# Antibody substitutions against a Caulobacter transcriptional regulator

The target was a transcriptional regulator from an unclassified Caulobacter.

Target sequence: MPRRDDPGFDDDIVRFVVSDLRTVWALELLLLMKGAPDRVWTDVALTAELRANLGMVGEILKRLQTLGLAVCDGEGWAYRAANAELDALCARTEGAYRQKPFAMISLIGRGHDALRDLADAFRLKGKEP

Its site was mostly helical, and the binder was an antibody Fv, numbered here sequentially along each chain.

Starting design: VH: EVQLVESGGGLVQPGGSLRLSCAASGFTISSSFIHWVRQAPGKGLEWVAYIDPRTGFTSYADSVKGRFTISADTSKNTAYLQMNSLRAEDTAVYYCARGYVDMDSGYDAYIDYWGQGTLVTVSS VL: DIQMTQSPSSLSASVGDRVTITCRASQSIGNYLAWYQQKPGKAPKLLIYSATSLQSGVPSRFSGSRSGTDFTLTISSLQPEDFATYYCQQLLDMESDTFGQGTKVEIK

Co-folded model of the target and the binder:
Amino acid sequence: MPRRDDPGFDDDIVRFVVSDLRTVWALELLLLMKGAPDRVWTDVALTAELRANLGMVGEILKRLQTLGLAVCDGEGWAYRAANAELDALCARTEGAYRQKPFAMISLIGRGHDALRDLADAFRLKGKEP
Amino acid sequence: EVQLVESGGGLVQPGGSLRLSCAASGFTISSSFIHWVRQAPGKGLEWVAYIDPRTGFTSYADSVKGRFTISADTSKNTAYLQMNSLRAEDTAVYYCARGYVDMDSGYDAYIDYWGQGTLVTVSS
Amino acid sequence: DIQMTQSPSSLSASVGDRVTITCRASQSIGNYLAWYQQKPGKAPKLLIYSATSLQSGVPSRFSGSRSGTDFTLTISSLQPEDFATYYCQQLLDMESDTFGQGTKVEIK
């Protein structure tokens, strides 16, 4: 399958958005919370703001927590990076998205589809007669 | 049918402020990017700013950073351009436009619909 | 920063002529390029997106092509309604200059 031209994202940003965040919705939820760092959000409020659905938002929030990017204290969710390196990666990803939003959306969509296609190929290969 | 209607243009003195509105119909602005693009009389097109109404995320051309603020009210299906500290070089027809992104394929991004524009004249 | 160089700045042509307009990007922009038509006093209209894809409702005499960082809009047989100004726009790097300078197509 022909590859799209390289949009010029750093390799660690590519791995982060494709492998860790995996969807444009996850990126947008992360950046929404990072943009209001002192705000604590309910999942209902995040769902309303993104015009998303509650189940998807809940799954994304748990993924961000596992990645060390969000915390929940019973009152709601907030952006909190587990270390300075991860916080810097989010800041660089935010800048890359602001500069090249369409290329990043395309990268995430293609990267997720490519990973799914590769996983399907491994399953089919493992089932060969 | 997709439509974008700009309003709020007019004559303003240098250093003044003006707020443009972009009322959308035929689509929900939270499903797309909204751009402002301007064109000085007799000149080419100049991109000004975009907003992603889902996140409130914005970006600006260097020529307007710090002076212009793009915003959106998804409940009114309307985007806005707040223009402060206006200068003579800001005189232009201001278009709002829909930034289509194909989230399913991830390959396509373009400005597919434009309003008819509103004239802003900054003159002493 | 990405610079878009559009040429020519103007041209004169007759109805029926084949017309080509070129945009060059100063660095790779992939297929993040669109072409617009603008008639006097009117808003721009999208013709070509993703460098080569024809927008719905645009006549098939319009086509876009790419060779590396060189992009071409072609009108295969110019019609009276095609006299207008044409712009390219790169949509890779929104913090660079996005539009070319424009090409005015006039009747000979």

All structures and binding effects described here were predicted by computation, and none was measured in an experiment.

At the start, both antibody chains surrounded a nonpolar patch formed by target Pro101, Phe102 and Ile105. CDR-H2 reached target Glu28, Tyr97 and Arg98, while CDR-L3 lay against target Pro7, Gln99 and Lys100. Each trial altered the template, meaning the best design up to that point.

## Trial 1

Serine in place of heavy-chain Arg54, with glutamate in place of heavy-chain Gly106, was predicted to be harmful. Arg54 had rested on target Trp25 and formed a salt bridge with target Glu28, while the Gly106 backbone had hydrogen-bonded to target Ser106. The antibody adopted a different pose, in which the serine only grazed target Gly109 and the glutamate target Lys100. Losing two polar anchors was a plausible cause.

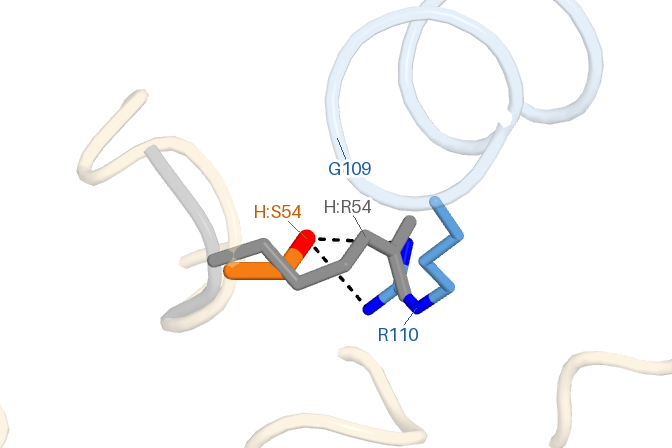
Serine (orange) in place of heavy-chain Arg54 (gray), with target Gly109 and Arg110 (blue) and the old binder overlaid on the new pose. The close-ups each come from a single predicted structure, whose polar contacts are dashed; the text follows the consensus of the predictions, so the two can differ.

## Trial 2

Heavy-chain leucine in place of Phe33, histidine in place of Asp104 and glutamine in place of Asp108 were strongly disfavored by the calculation. No reliable complex emerged. Phe33 had covered target Pro101, Phe102 and Ile105, whereas neither aspartate had a steady contact. The lost ring was therefore a suspect, although it was not tested alone.

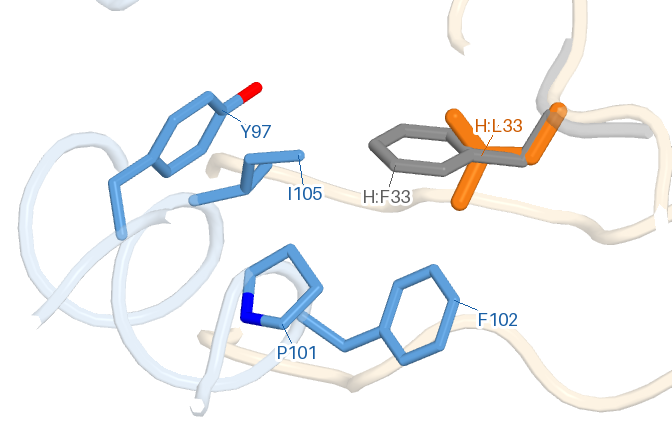
Leucine in place of heavy-chain Phe33, overlaid on the template's pose beside target Pro101, Phe102 and Ile105.

## Trial 3

Threonine in place of heavy-chain Val101, tryptophan in place of heavy-chain Asp104 and valine in place of light-chain Leu91 gave a much poorer predicted binder. Its placement was uncertain. Val101 and Leu91 had both pressed against target Phe102, so added polarity and a shorter side chain may have loosened that enclosure. The bulky tryptophan could also have interfered.

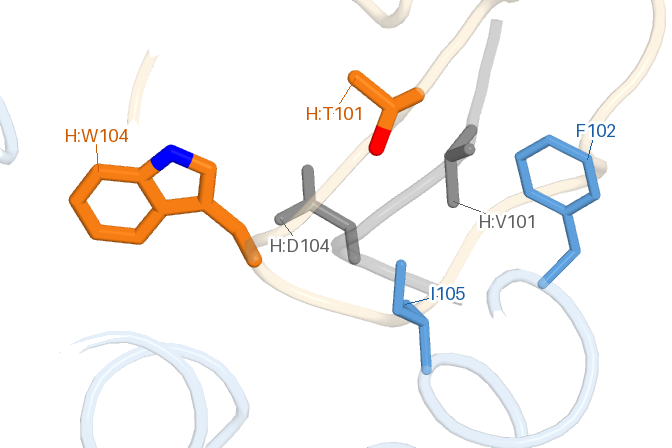
Heavy-chain tryptophan in place of Asp104 and threonine in place of Val101, overlaid on the template's pose near target Phe102 and Ile105.

## Trial 4

Heavy-chain aspartate in place of Phe57 and tryptophan in place of Ser59 were predicted to be very harmful. The variant could not be positioned with confidence. Phe57 had lain against target Glu94 and Tyr97, where aspartate would offer less nonpolar surface and might repel the glutamate. Ser59 had only brushed target Arg98, and tryptophan may not have fitted there.

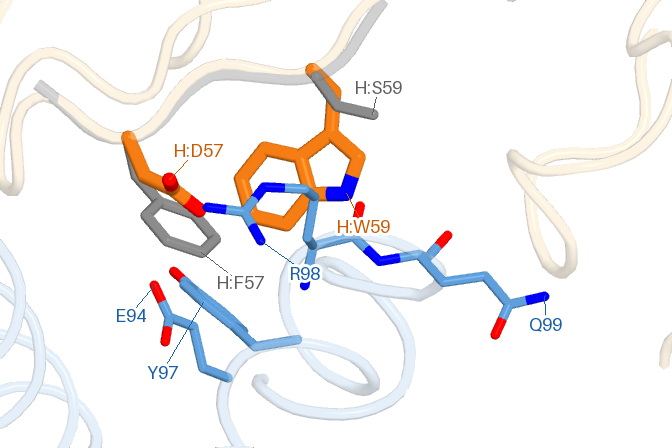
Heavy-chain aspartate in place of Phe57 and tryptophan in place of Ser59, overlaid on the template's pose near target Glu94, Tyr97 and Arg98.

## Trial 5

Tryptophan in place of heavy-chain Asp108 and glycine in place of light-chain Asp93 were heavily disfavored by the calculation, leaving no dependable pose. Asp93 had touched and hydrogen-bonded to target Gln99. Glycine removed that side chain and may have made CDR-L3 too flexible, though the tryptophan's share was unknown.

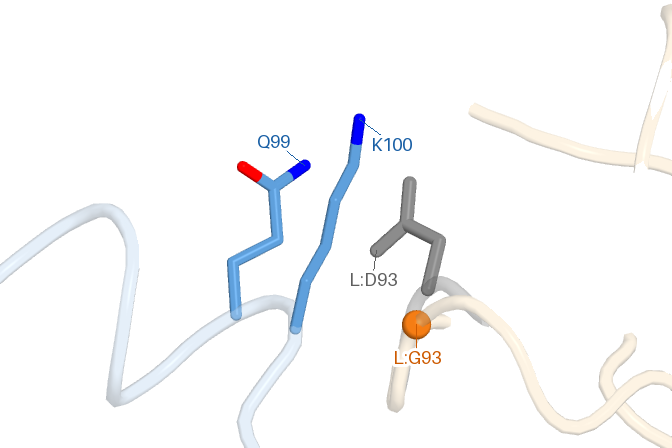
Glycine in place of light-chain Asp93, overlaid on the template's pose beside target Gln99 and Lys100.

## Trial 6

Aspartate in place of heavy-chain Met103, glycine in place of heavy-chain Ala109 and tyrosine in place of light-chain Glu95 made a far poorer predicted binder. No trustworthy arrangement was found. The original residues had contacted target Val24, Phe102 and Gln99, respectively. A charge beside valine and a missing methyl group beside phenylalanine could both have weakened hydrophobic packing.

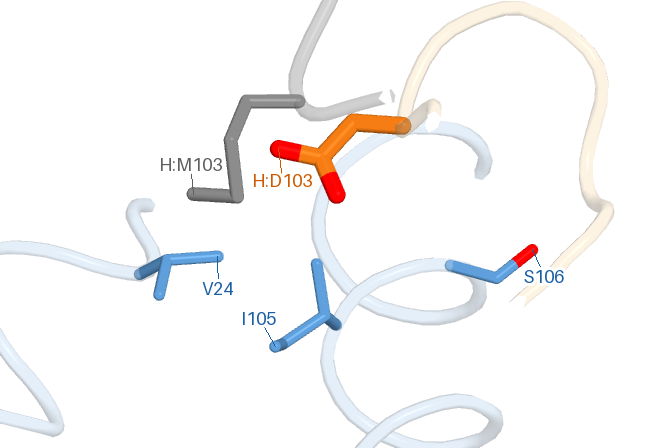
Aspartate in place of heavy-chain Met103, overlaid on the template's pose near target Val24, Ile105 and Ser106.

## Trial 7

Heavy-chain leucine in place of Phe57 and asparagine in place of Ala109 were predicted to be very helpful. Leucine kept the contacts with target Glu94 and Tyr97 and added Arg98. Asparagine stayed against target Phe102 and gained a hydrogen bond to target Ser106. Either gain might have outweighed the loss of contact between light-chain Met94 and target Phe102. Both substitutions entered the template, until then unchanged.

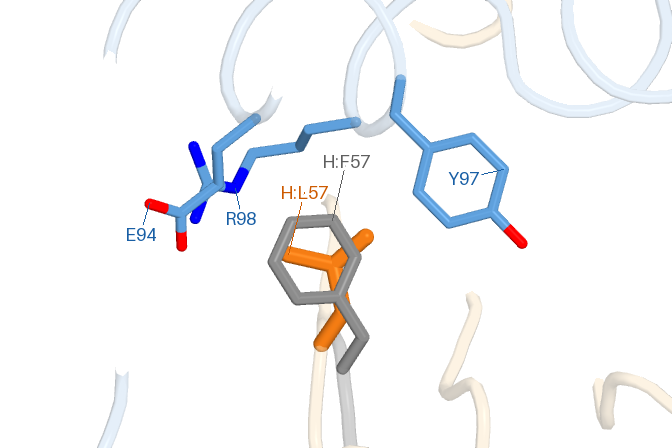
Leucine in place of heavy-chain Phe57, with target Glu94, Tyr97 and Arg98.

## Trial 8

Heavy-chain serine in place of His35 and leucine in place of Asn109 were disfavored by the calculation and dropped. Leucine touched target Phe102 and Ile105 but could not hydrogen-bond to target Ser106. The faint contact of His35 with target Phe102 disappeared, as did that ring's packing with heavy-chain Val101. Extra nonpolar surface apparently did not make up for these losses.

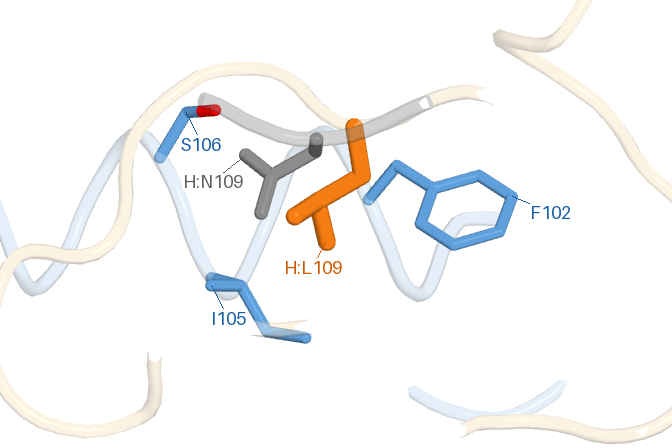
Leucine in place of heavy-chain Asn109, with target Phe102, Ile105 and Ser106.

## Trial 9

Glutamine in place of heavy-chain Ser59 and serine in place of light-chain Leu91 produced a much poorer predicted binder, which was discarded. Neither new residue held a steady contact. The pose shifted, separating heavy-chain Val101 from target Ile105 and heavy-chain Met103 from target Trp25 and Glu28. As in trial 3, shortening Leu91 may have removed support for target Phe102.

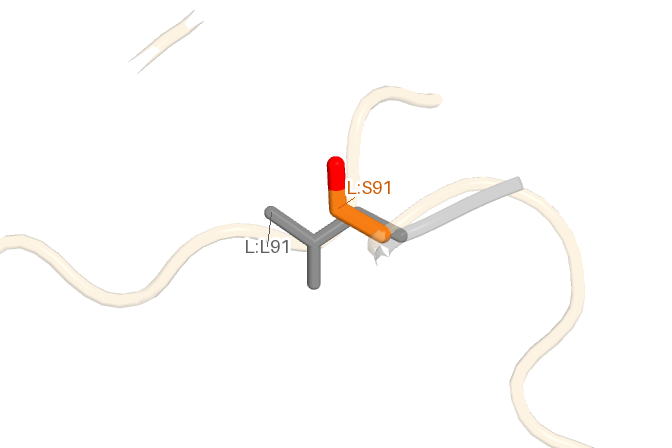
Serine in place of light-chain Leu91, with the old binder overlaid on the new pose.

## Trial 10

Asparagine in place of heavy-chain Gly99 and tyrosine in place of light-chain Leu92 were favored by the calculation. Asparagine reached target Phe102, which glycine had not. Tyrosine retained the packing with target Pro7 and Lys100, added Ala103, and hydrogen-bonded to Lys100 and the Pro7 backbone. Its ring and hydroxyl seemed suited to this partly polar surface. Heavy-chain Tyr107 left target Arg110, and light-chain Arg66 lost its salt bridge to target Asp5, yet the variant became the template.

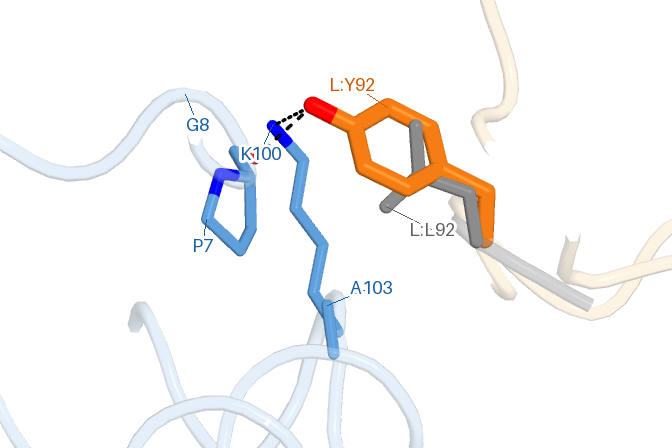
Tyrosine in place of light-chain Leu92, with target Pro7, Gly8, Lys100 and Ala103.

## Trial 11

Proline in place of heavy-chain Asp108 and phenylalanine in place of light-chain Tyr32 were predicted to be harmless, with no clear gain. Position 108 still had no steady contact. Phenylalanine remained against target Phe102 and Ala103 and traded a hydrogen bond to target Ser106 for packing, suggesting that the hydroxyl was dispensable. Heavy-chain Phe33 gained contact with target Ile105, while heavy-chain Tyr107 lost a hydrogen bond to target Asp113. The template stood.

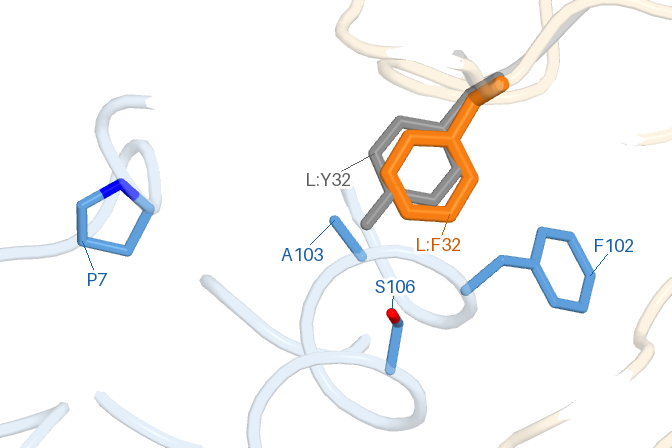
Phenylalanine in place of light-chain Tyr32, with target Phe102, Ala103 and Ser106.

## Trial 12

Arginine in place of both heavy-chain Thr28 and light-chain Tyr32, with leucine in place of light-chain Tyr92, gave a poorer predicted binder. Arg28 brought a positive charge close to target Arg51, and Arg32 kept target Ala103 but lost Phe102 and Ser106. Leu92 touched only target Lys100, without either hydrogen bond. Repulsion and the two missing rings probably outweighed several heavy-chain contacts gained elsewhere. Nothing was carried forward.

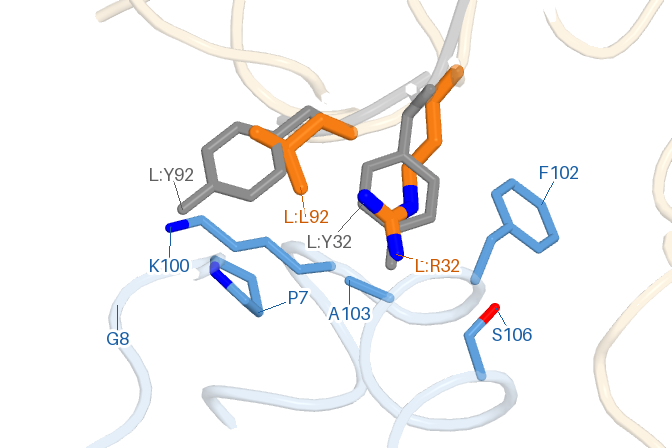
Light-chain leucine in place of Tyr92 and arginine in place of Tyr32, with target Pro7, Lys100, Phe102 and Ala103.

## Trial 13

Asparagine in place of heavy-chain Pro53 and valine in place of light-chain Tyr92 were predicted to be very harmful and were not kept. Valine reached only target Ala103, forfeiting the tyrosine's hydrogen bonds. Pro53 had scarcely met target Glu49 but may have shaped CDR-H2, since neighboring heavy-chain Arg54 lost its salt bridge to target Glu28. Light-chain Tyr32 also parted from target Phe102.

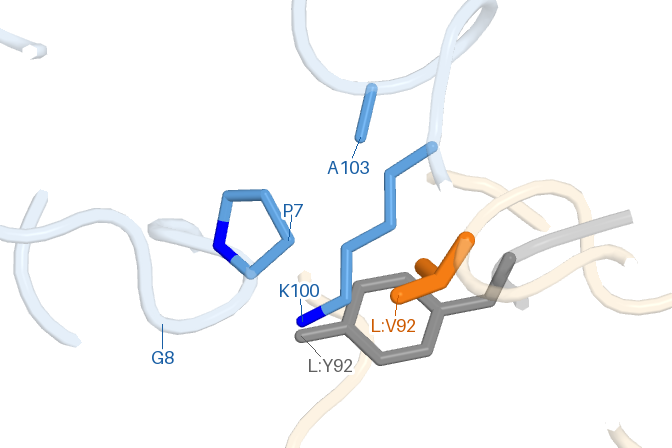
Valine in place of light-chain Tyr92, with target Pro7, Lys100 and Ala103.

## Trial 14

Leucine in place of heavy-chain Ser30 and glutamate in place of light-chain Asp93 left predicted binding about the same. Leucine still touched target Arg51, though without serine's hydrogen bond. Glutamate preserved both packing and hydrogen bonding with target Gln99, suggesting that either acidic side chain could serve. The template was unchanged.

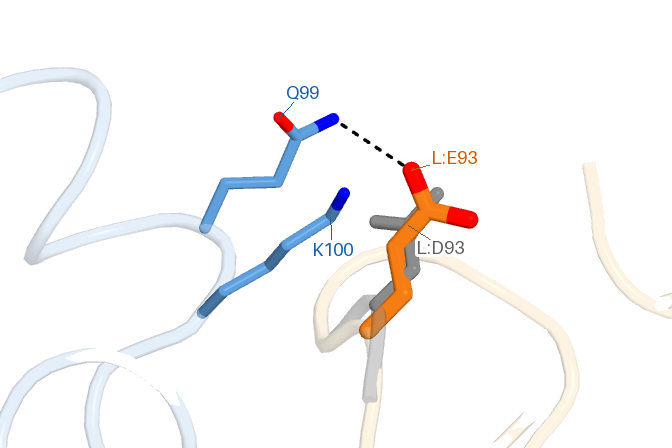
Glutamate in place of light-chain Asp93, with target Gln99 and Lys100.

## Trial 15

Heavy-chain arginine in place of Ser30, tyrosine in place of Arg54 and serine in place of Asp104 were strongly disfavored by the calculation and set aside. In a shifted pose, Arg30 and Tyr54 hydrogen-bonded to the backbones of target Glu49 and Leu50, respectively. However, Arg30 sat near the like charge of target Arg51, the salt bridge to target Glu28 vanished, and Ser104 lacked the aspartate's hydrogen bond to target Trp25. Charge matching may have mattered more than the added contacts.

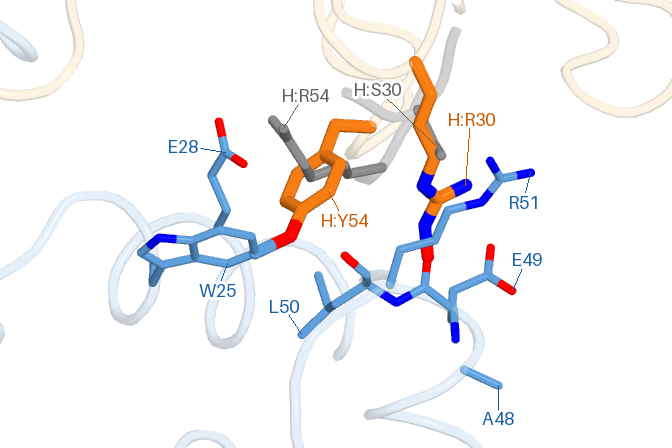
Heavy-chain tyrosine in place of Arg54 and arginine in place of Ser30, with target Trp25, Glu28, Glu49, Leu50 and Arg51.

## Trial 16

Asparagine in place of heavy-chain Asp52, isoleucine in place of heavy-chain Thr55 and phenylalanine in place of light-chain Tyr32 yielded a better predicted binder. Asp52 had faced the like charge of target Glu28, whereas neutral asparagine hydrogen-bonded to it. Isoleucine added target Leu31 to the threonine's contacts with target Glu28 and Leu32. Phenylalanine behaved as in trial 11, whose neutral result pointed toward the heavy-chain pair as the likelier source of the gain. All three were retained.

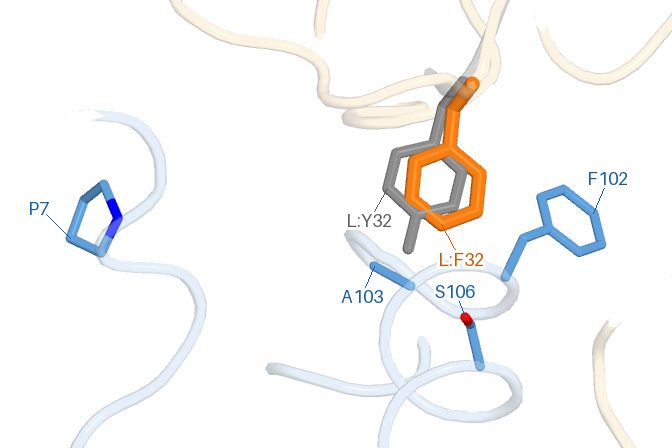
Phenylalanine in place of light-chain Tyr32, with target Pro7, Phe102, Ala103 and Ser106.

## The final design and what the target preferred

The design from trial 16 was the best overall, a far better predicted binder than the start, with a confidently modelled interface. It carried heavy-chain Asn52, Ile55, Leu57, Asn99 and Asn109, and light-chain Phe32 and Tyr92.

Final design: VH: EVQLVESGGGLVQPGGSLRLSCAASGFTISSSFIHWVRQAPGKGLEWVAYINPRIGLTSYADSVKGRFTISADTSKNTAYLQMNSLRAEDTAVYYCARNYVDMDSGYDNYIDYWGQGTLVTVSS VL: DIQMTQSPSSLSASVGDRVTITCRASQSIGNFLAWYQQKPGKAPKLLIYSATSLQSGVPSRFSGSRSGTDFTLTISSLQPEDFATYYCQQLYDMESDTFGQGTKVEIK

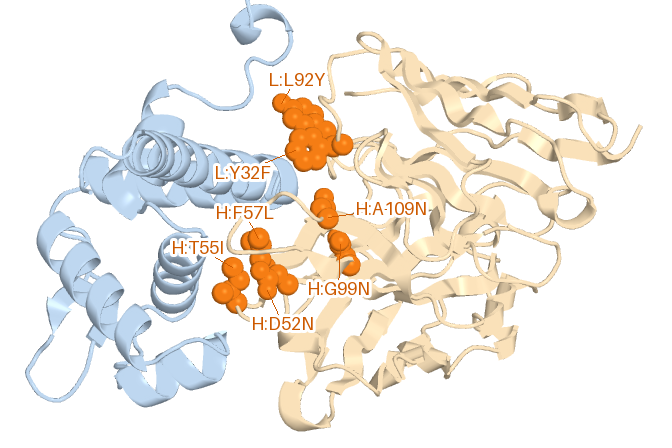
The whole final complex, with the target pale blue, the binder pale orange and side chains differing from the start as orange spheres.

Because substitutions always came in groups, preferences at single positions remained inferences. The predictions favored enclosing target Phe102 with aromatic rings at heavy-chain 33 and light-chain 32, aliphatic heavy-chain Val101 and light-chain Leu91, and asparagines at heavy-chain 99 and 109. Asn109 kept this packing in the final model, although its hydrogen bond to target Ser106 did not persist.

Around target Glu28, they favored a positive charge at heavy-chain 54, a neutral amide at 52 and a nonpolar side chain at 55. They also favored leucine at heavy-chain 57 against target Tyr97 and Arg98, tyrosine at light-chain 92 against target Lys100, and an acidic hydrogen-bond partner at light-chain 93 for target Gln99.

The predictions generally went against variants that thinned the packing around target Phe102, gave up the salt bridge to target Glu28, or placed like charges beside target Arg51 or Glu94.